# Fitting a helical minibinder to the DnaK suppressor protein of Neorickettsia

The site on the Neorickettsia DnaK suppressor protein poses a problem of mixed chemistry. Its largely helical surface sets leucines, isoleucines and valines among amides and charged side chains. A binder has to cover the nonpolar patches without stranding the neighboring polar groups away from water. Our candidate is a 63-residue minibinder that presents two helices to this surface.

Target sequence: MAFFFFYPMSSDDIKNAEYMGERMLAYFHEKLIGLRNAIVNQGKVVKDVLSKCANSYEADDIIMSAQKRNSLLSEIDEALERMEQGVYGYCEETGDEIGFGRLDLEPTARYCVDVQERLDKKNRFLRSPGSVNSEEG

Starting binder sequence: NRIFDLLEAFEQIEIAAERILRRRSSSSSDSDSGDVEELESLIQKLREDHREFKRAVSSVSSQ

Computed backbone of the complex, before any changes:
């Protein structure tokens, strides 16, 4: 509409770009900003809805869901900060690439899948025995 | 998935707001007619925001 020189950046074009180069960072920055704007815009409408329904069970549901939104908003802001620091897209534990595919589905991710699985297992000191694909290293 | 969590939160807020609208529309109080119209407008804004969010989440920047 207002962007006549705007080149639509599909995920296929971006996944082959230099990892966390200018194009790939711009792609994820736009995605994060779009998500952030959606959360902020909804928050304004939610405040108006709550002003009309105080002290109802539905209002309690809205408040609880809005708290989940605020948690995700915080995670988005932290991901944008990692972009400013030049570390976005790299695992916070190992420094390895998180990967385009994982970030395209979860742009706030901080760890590679295998590291995240290891951290989840470490936090679960007791596991159900006999689970298929259970591999302890 | 964090994106699914956010989509779910948008949906849960819409559903709760629609239940409030349905309750007030069933009320026999005439003083609530202005509130019903305002709530209908807010729900339309919530639906528009949800639709905009789904568009923003798309992994393909088609067109």

Every structure and binding effect here, however plausible, is a prediction rather than a measurement. Each design makes substitutions in the baseline, the best binder so far, and is compared with it.

## 1. F10H+L42M

Carrying F10H+L42M, the binder is predicted to interact with the target far more weakly than the baseline does. In the baseline, binder F10 on helix 1 rests against target A38 and Q42, while binder L42 on helix 2 covers target V45, D48 and V49. Histidine is more polar and methionine more flexible, so either could loosen the fit. The variant has no reliable pose to tell us which, and both are discarded.

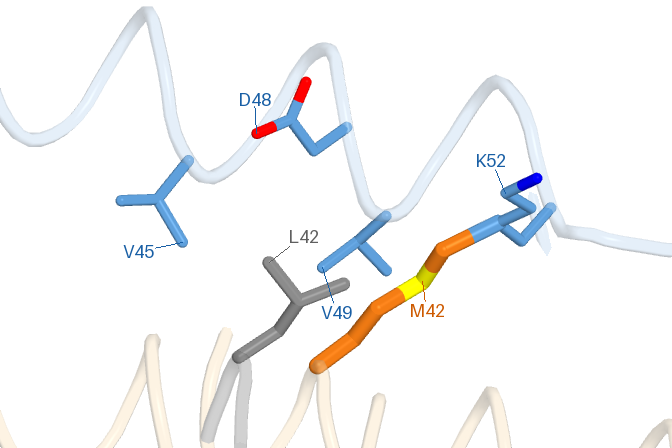
L42M beside target V45, D48, V49 and K52, with the old side chain gray, the new one orange and target residues blue, as in all close-ups. These views use one predicted model apiece and draw its polar contacts as dashes; the text counts only contacts that most of the models share.

## 2. E38K+L39F

The modelled complex with the E38K+L39F variant is much less tight than the baseline's. On helix 2, binder E38 forms a salt bridge with target K52, and binder L39 touches target V49. Lysine would turn that attraction into repulsion, and phenylalanine needs more room. Both explanations are conjecture, because the variant cannot be placed with confidence.

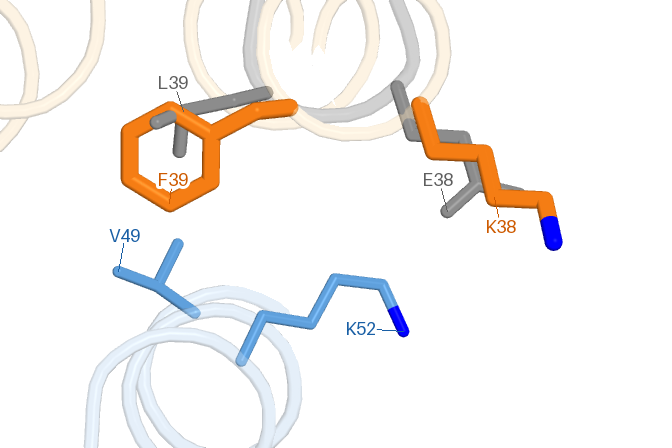
L39F and E38K near target V49 and K52.

## 3. I3T+A17L

Variant I3T+A17L shows a large predicted loss in affinity. Both positions are on helix 1: binder I3 grazes target L105 and P107, and binder A17 grazes target V49 and I62. No dependable pose emerges, and such light contacts do not explain so large an effect. Leucine may be too bulky for the space that alanine occupies.

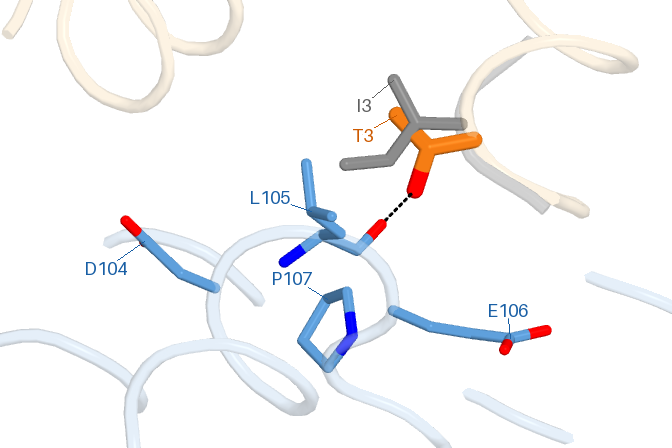
I3T near target D104, L105, E106 and P107.

## 4. F10Y+L46F

Introducing F10Y+L46F is expected to lower binding sharply. Tyrosine adds a hydroxyl to the binder ring beside target A38 and Q42, while phenylalanine enlarges a helix 2 residue that lies against target V45. Crowding is a reasonable guess, but the variant's pose is too uncertain to locate a clash.

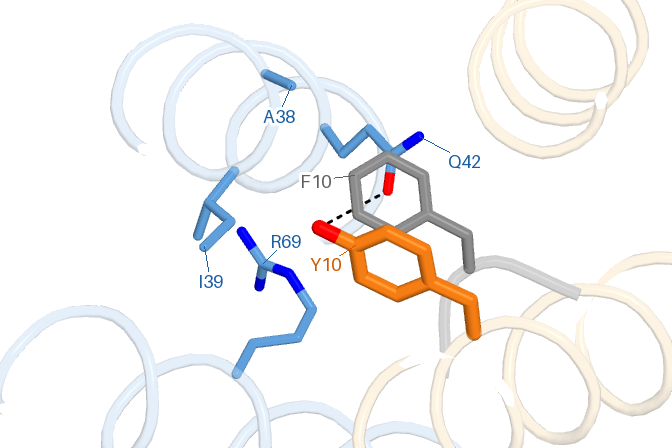
F10Y among target A38, I39, Q42 and R69.

## 5. R2K+A17K

Versus the baseline, R2K+A17K is predicted to be much the weaker binder. Binder R2 lies along target L72 and E106 and forms a salt bridge with target E75. Lysine keeps the charge but lacks arginine's broad hydrogen-bonding group. A17K, meanwhile, brings a charge toward nonpolar target V49 and I62. There is no trustworthy pose, although this loss and design 3 are both consistent with position 17 needing to stay small.

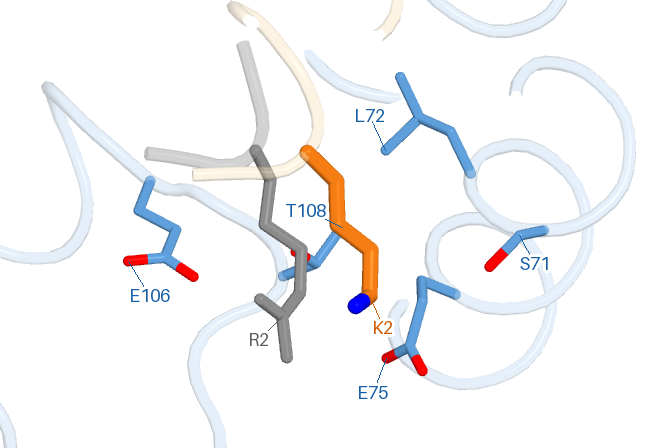
R2K near target S71, L72, E75, E106 and T108.

## 6. I13V+F53N

The I13V+F53N variant is predicted to associate less readily than the baseline. Binder I13 on helix 1 spans target V46, I62 and S65, whereas the shorter valine reaches only V46. On helix 2, binder F53 covers target L35 and A38, and asparagine abandons them for target F3. Both substitutions remove nonpolar surface, which probably outweighs a new salt bridge between binder D35 and target K52.

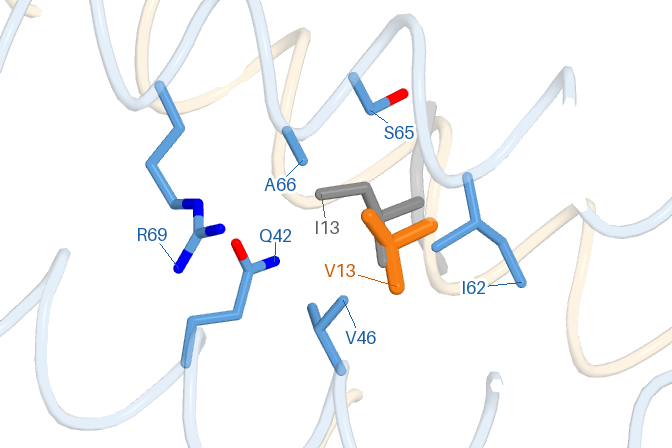
I13V among target Q42, V46, I62, S65, A66 and R69.

## 7. F10N

With F10N alone, the binder's computed interaction is weaker than the baseline's. Asparagine forms a hydrogen bond to target Q42 but gives up the ring's packing against target A38 and Q42. Elsewhere, binder R2 loses contact with target L72 and E106, and binder L42 with target V45. This single substitution shows that position 10 matters, and suggests that a hydrogen bond is poor compensation for the ring.

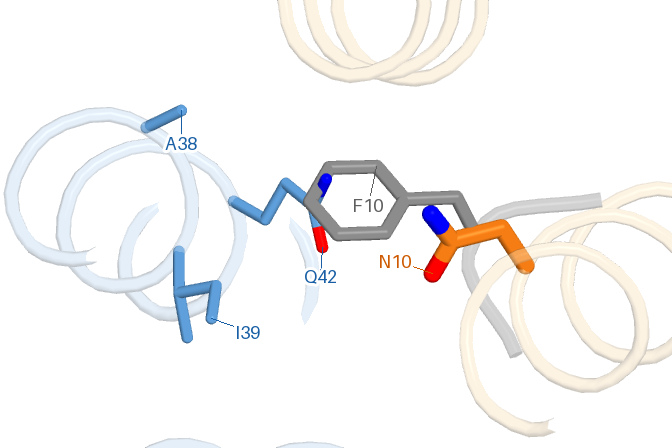
F10N beside target A38, I39 and Q42.

## 8. F10L+A16V

The complex with F10L+A16V is predicted to hold less tightly than the baseline. Leucine at binder position 10 keeps target Q42 but loses target A38. Further along helix 1, valine adds target D61 to alanine's contacts with target E58 and I62, while binder R19 comes away from that glutamate. The effects cannot be separated, but hydrophobicity alone may be insufficient at position 10. The starting binder remains the baseline.

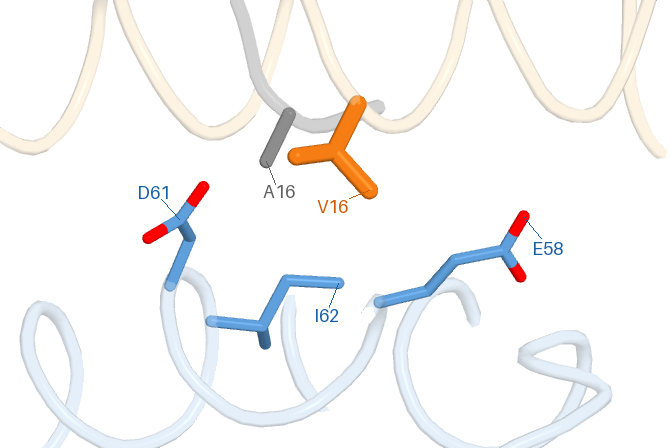
A16V beside target E58, D61 and I62.

## 9. L46F+A56S

Variant L46F+A56S gives a steep drop in computed affinity. On helix 2, binder L46 meets target V45, and binder A56 sits against target G34, where a close approach may leave little room for a hydroxyl. The model offers no credible pose. L46F is shared with design 4, which makes the larger ring a suspect, though it is never tested alone.

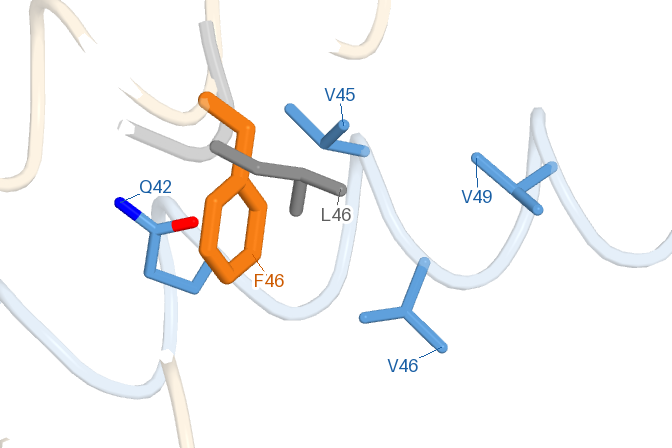
L46F near target Q42, V45, V46 and V49.

## 10. E38Y+D49N

Introducing E38Y+D49N is predicted to raise binding. Tyrosine gives up the salt bridge to target K52 but still lies against that lysine, which now pairs with binder D35. Binder N49 keeps aspartate's contact with target N41 and adds target Q42. Binder I13 also gains target A66, and binder F53 gains target I39, although binder R2 loses some packing.

An aromatic ring suits lysine's long hydrocarbon chain, and a neutral amide is cheaper to bury than a carboxylate. Either could contribute, and both are carried into the new baseline.

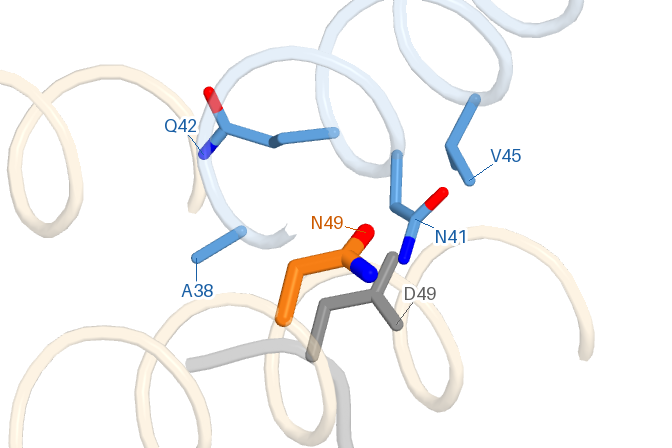
D49N among target A38, N41, Q42 and V45.

## 11. S59D

Versus this baseline, S59D is predicted to be an equally good binder. Binder S59, in the loop after helix 2, only brushes target Y27 and K31. Aspartate contacts target Y27 and hydrogen-bonds to target S11, including its backbone. Such peripheral bonds may do little more than replace bonds to water. The baseline keeps its serine.

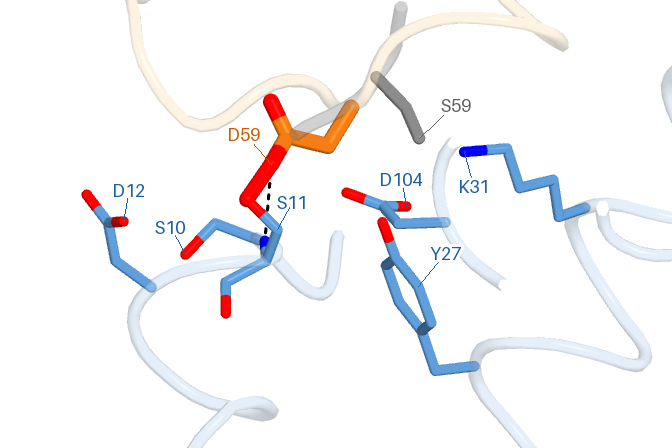
S59D near target S10, S11, D12, Y27, K31 and D104.

## 12. F10V+V60L

In the model, F10V+V60L associates less readily than the baseline. Binder F10 now lies against target I39 and Q42, whereas valine scarcely reaches Q42. In the terminal loop, leucine exchanges binder V60's firm contact with target Y27 for glancing ones with target Y27 and E30. Losing the ring is a plausible cause, given design 7, but V60L may contribute. Neither is kept.

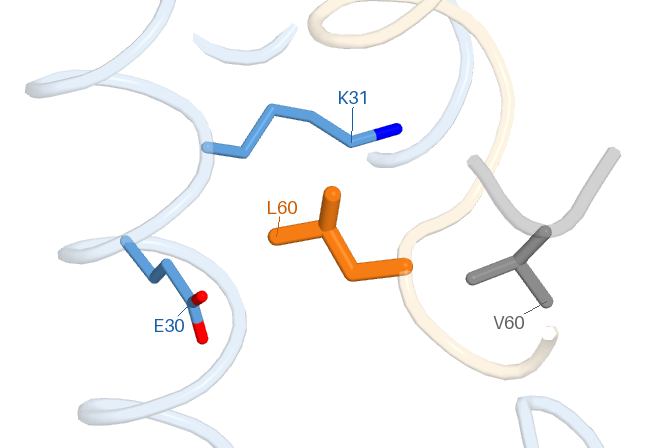
V60L near target E30 and K31, with the old binder laid onto the new pose.

## 13. V57A

Carrying V57A, the binder forms a stronger predicted interaction than the baseline. This residue, at the end of helix 2, hydrogen-bonds through its backbone to target K31 both before and after, so the contacts do not explain the gain. Alanine favors helices more than the β-branched valine does, which may help. V57A joins the baseline.

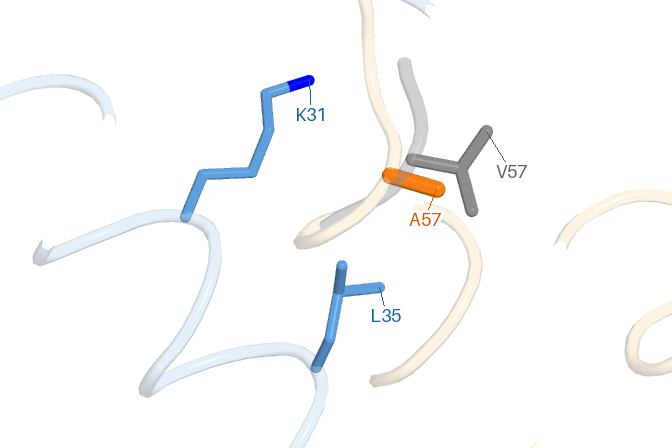
V57A beside target K31 and L35.

## 14. A16T+N49A

The A16T+N49A complex is computed to be about as tight as the baseline's. Binder T16 keeps target E58 and gains a hydrogen bond to target D61, but loses target I62. Binder A49 touches target Q42, just as asparagine does. Unless the substitutions offset each other, the amide at position 49 appears dispensable. The baseline stands.

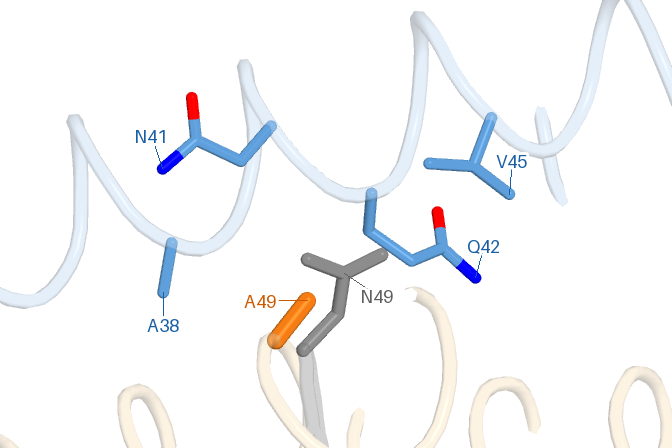
N49A among target A38, N41, Q42 and V45.

## 15. Q12I+S59G

Variant Q12I+S59G shows no real change in predicted affinity. Binder Q12 on helix 1 skims target S65, and isoleucine only skims target D61 and S65, probably burying little. Glycine removes the hydrogen bond that binder S59 makes to target D104 in this baseline, leaving faint contacts with target Y27 and K31. Neither substitution is adopted.

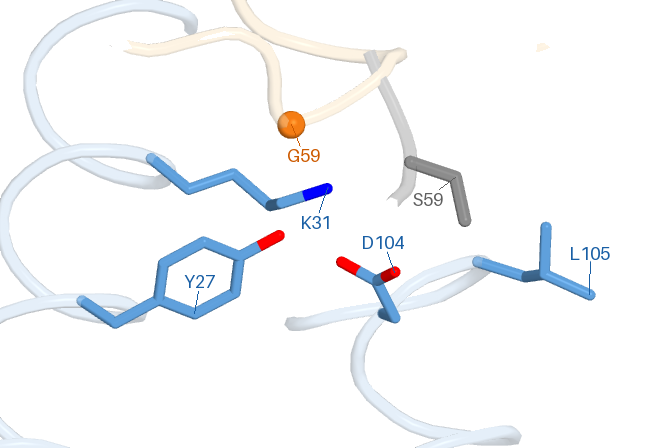
S59G near target Y27, K31, D104 and L105.

## 16. N1G

Introducing N1G is expected to leave binding intact. Binder N1 lightly touches target L105 and E106, while glycine hydrogen-bonds to target E106 through its backbone. A chain end is often mobile and solvated, which may explain why the exchange counts for little. The baseline retains N1.

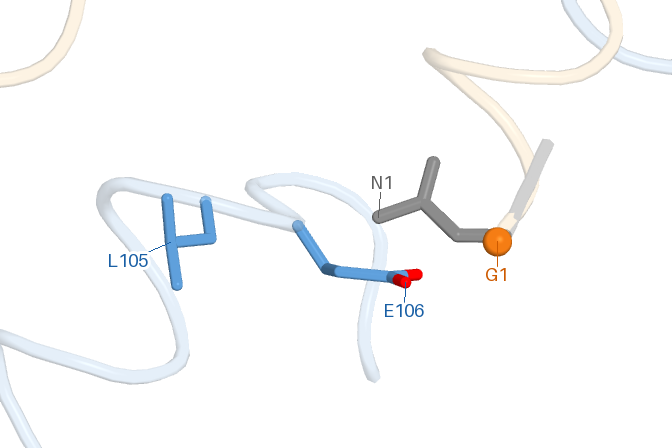
N1G beside target L105 and E106.

## 17. L6A+I20Y

Versus the baseline, L6A+I20Y is predicted to be the stronger binder. Binder L6 touches target I39, K68, R69 and L72, and alanine keeps only L72. Its helix 1 neighbors gain contacts, however: binder I3 with target L72, and binder A9 and F10 with target R69. The smaller side chain may let the helix settle closer.

Binder Y20 keeps isoleucine's contacts with target C53 and E58 and extends to target K52 and S56. It also hydrogen-bonds to the backbone of target K52, as binder R24 ceases to do so. A ring with a polar tip seems well suited to this mixed patch. Neither substitution can be credited alone, and both enter the baseline.

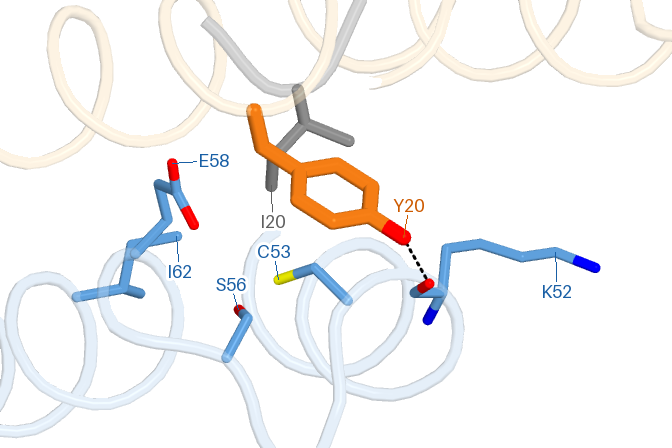
I20Y among target K52, C53, S56, E58 and I62.

## 18. L21A+S59G

The L21A+S59G variant is predicted to associate about as readily as the baseline. Binder position 21, on helix 1, has no persistent target contact as leucine or alanine. Binder S59 has none here either, and glycine merely grazes target M9, Y27 and K31. Binder A6 loses target L72 without evident cost. Both substituted positions seem marginal to binding, and the baseline is unchanged.

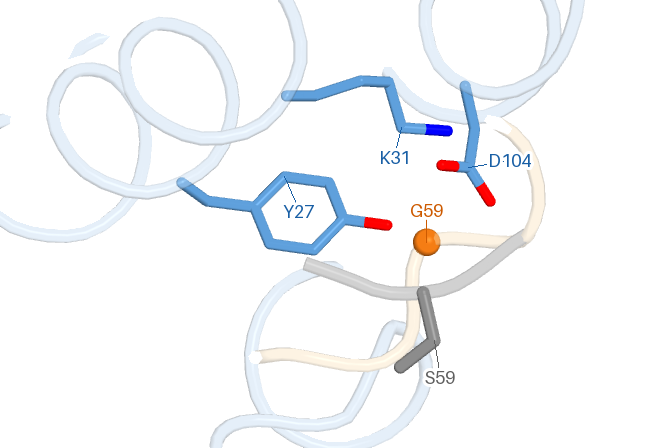
S59G near target Y27, K31 and D104.

## What this target wants

The best binder overall is design 17, which adds L6A+I20Y+E38Y+D49N+V57A to the starting sequence. Its predicted binding is far better than that of the start, and its interface is modelled with confidence.

Final binder sequence: NRIFDALEAFEQIEIAAERYLRRRSSSSSDSDSGDVEYLESLIQKLRENHREFKRAASSVSSQ

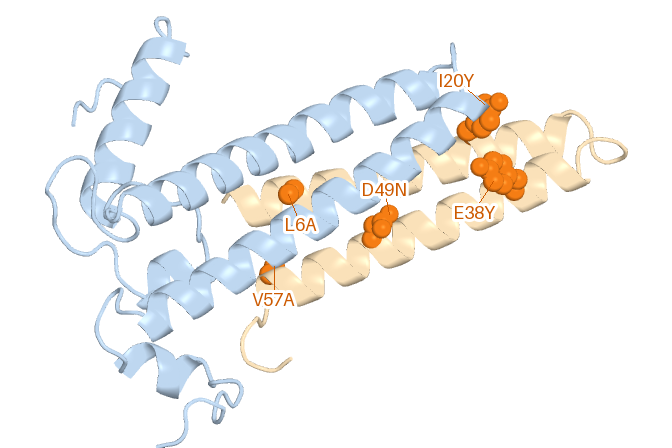
The whole final complex, with the target pale blue, the binder pale orange and side chains that differ from the start as orange spheres.

The predictions favor a nonpolar core built on binder F10, I13 and F53, which together cover target L35, A38, I39, V46 and I62, with binder L42 and L46 against target V45. Phenylalanine at position 10 has the firmest support, since every design replacing it loses predicted affinity, though only F10N isolates the position.

Around that core, the predictions favor tyrosines at binder positions 20 and 38 against target K52, a neutral residue at 49 beside target Q42, and alanines at 6 and 57. Of these, only V57A is tested alone. Binder R2 and R23 supply salt bridges to target E75 and E58 in the final model, while binder positions 1, 12, 21 and 59 appear tolerant of the substitutions tried.

The predictions argue against shrinking the core or making it polar. With less certainty, because the evidence comes from paired substitutions, they also disfavor enlarging binder A17 or L46 and placing a positive charge opposite target K52. Extra hydrogen bonds at the edges bring no computed gain by themselves.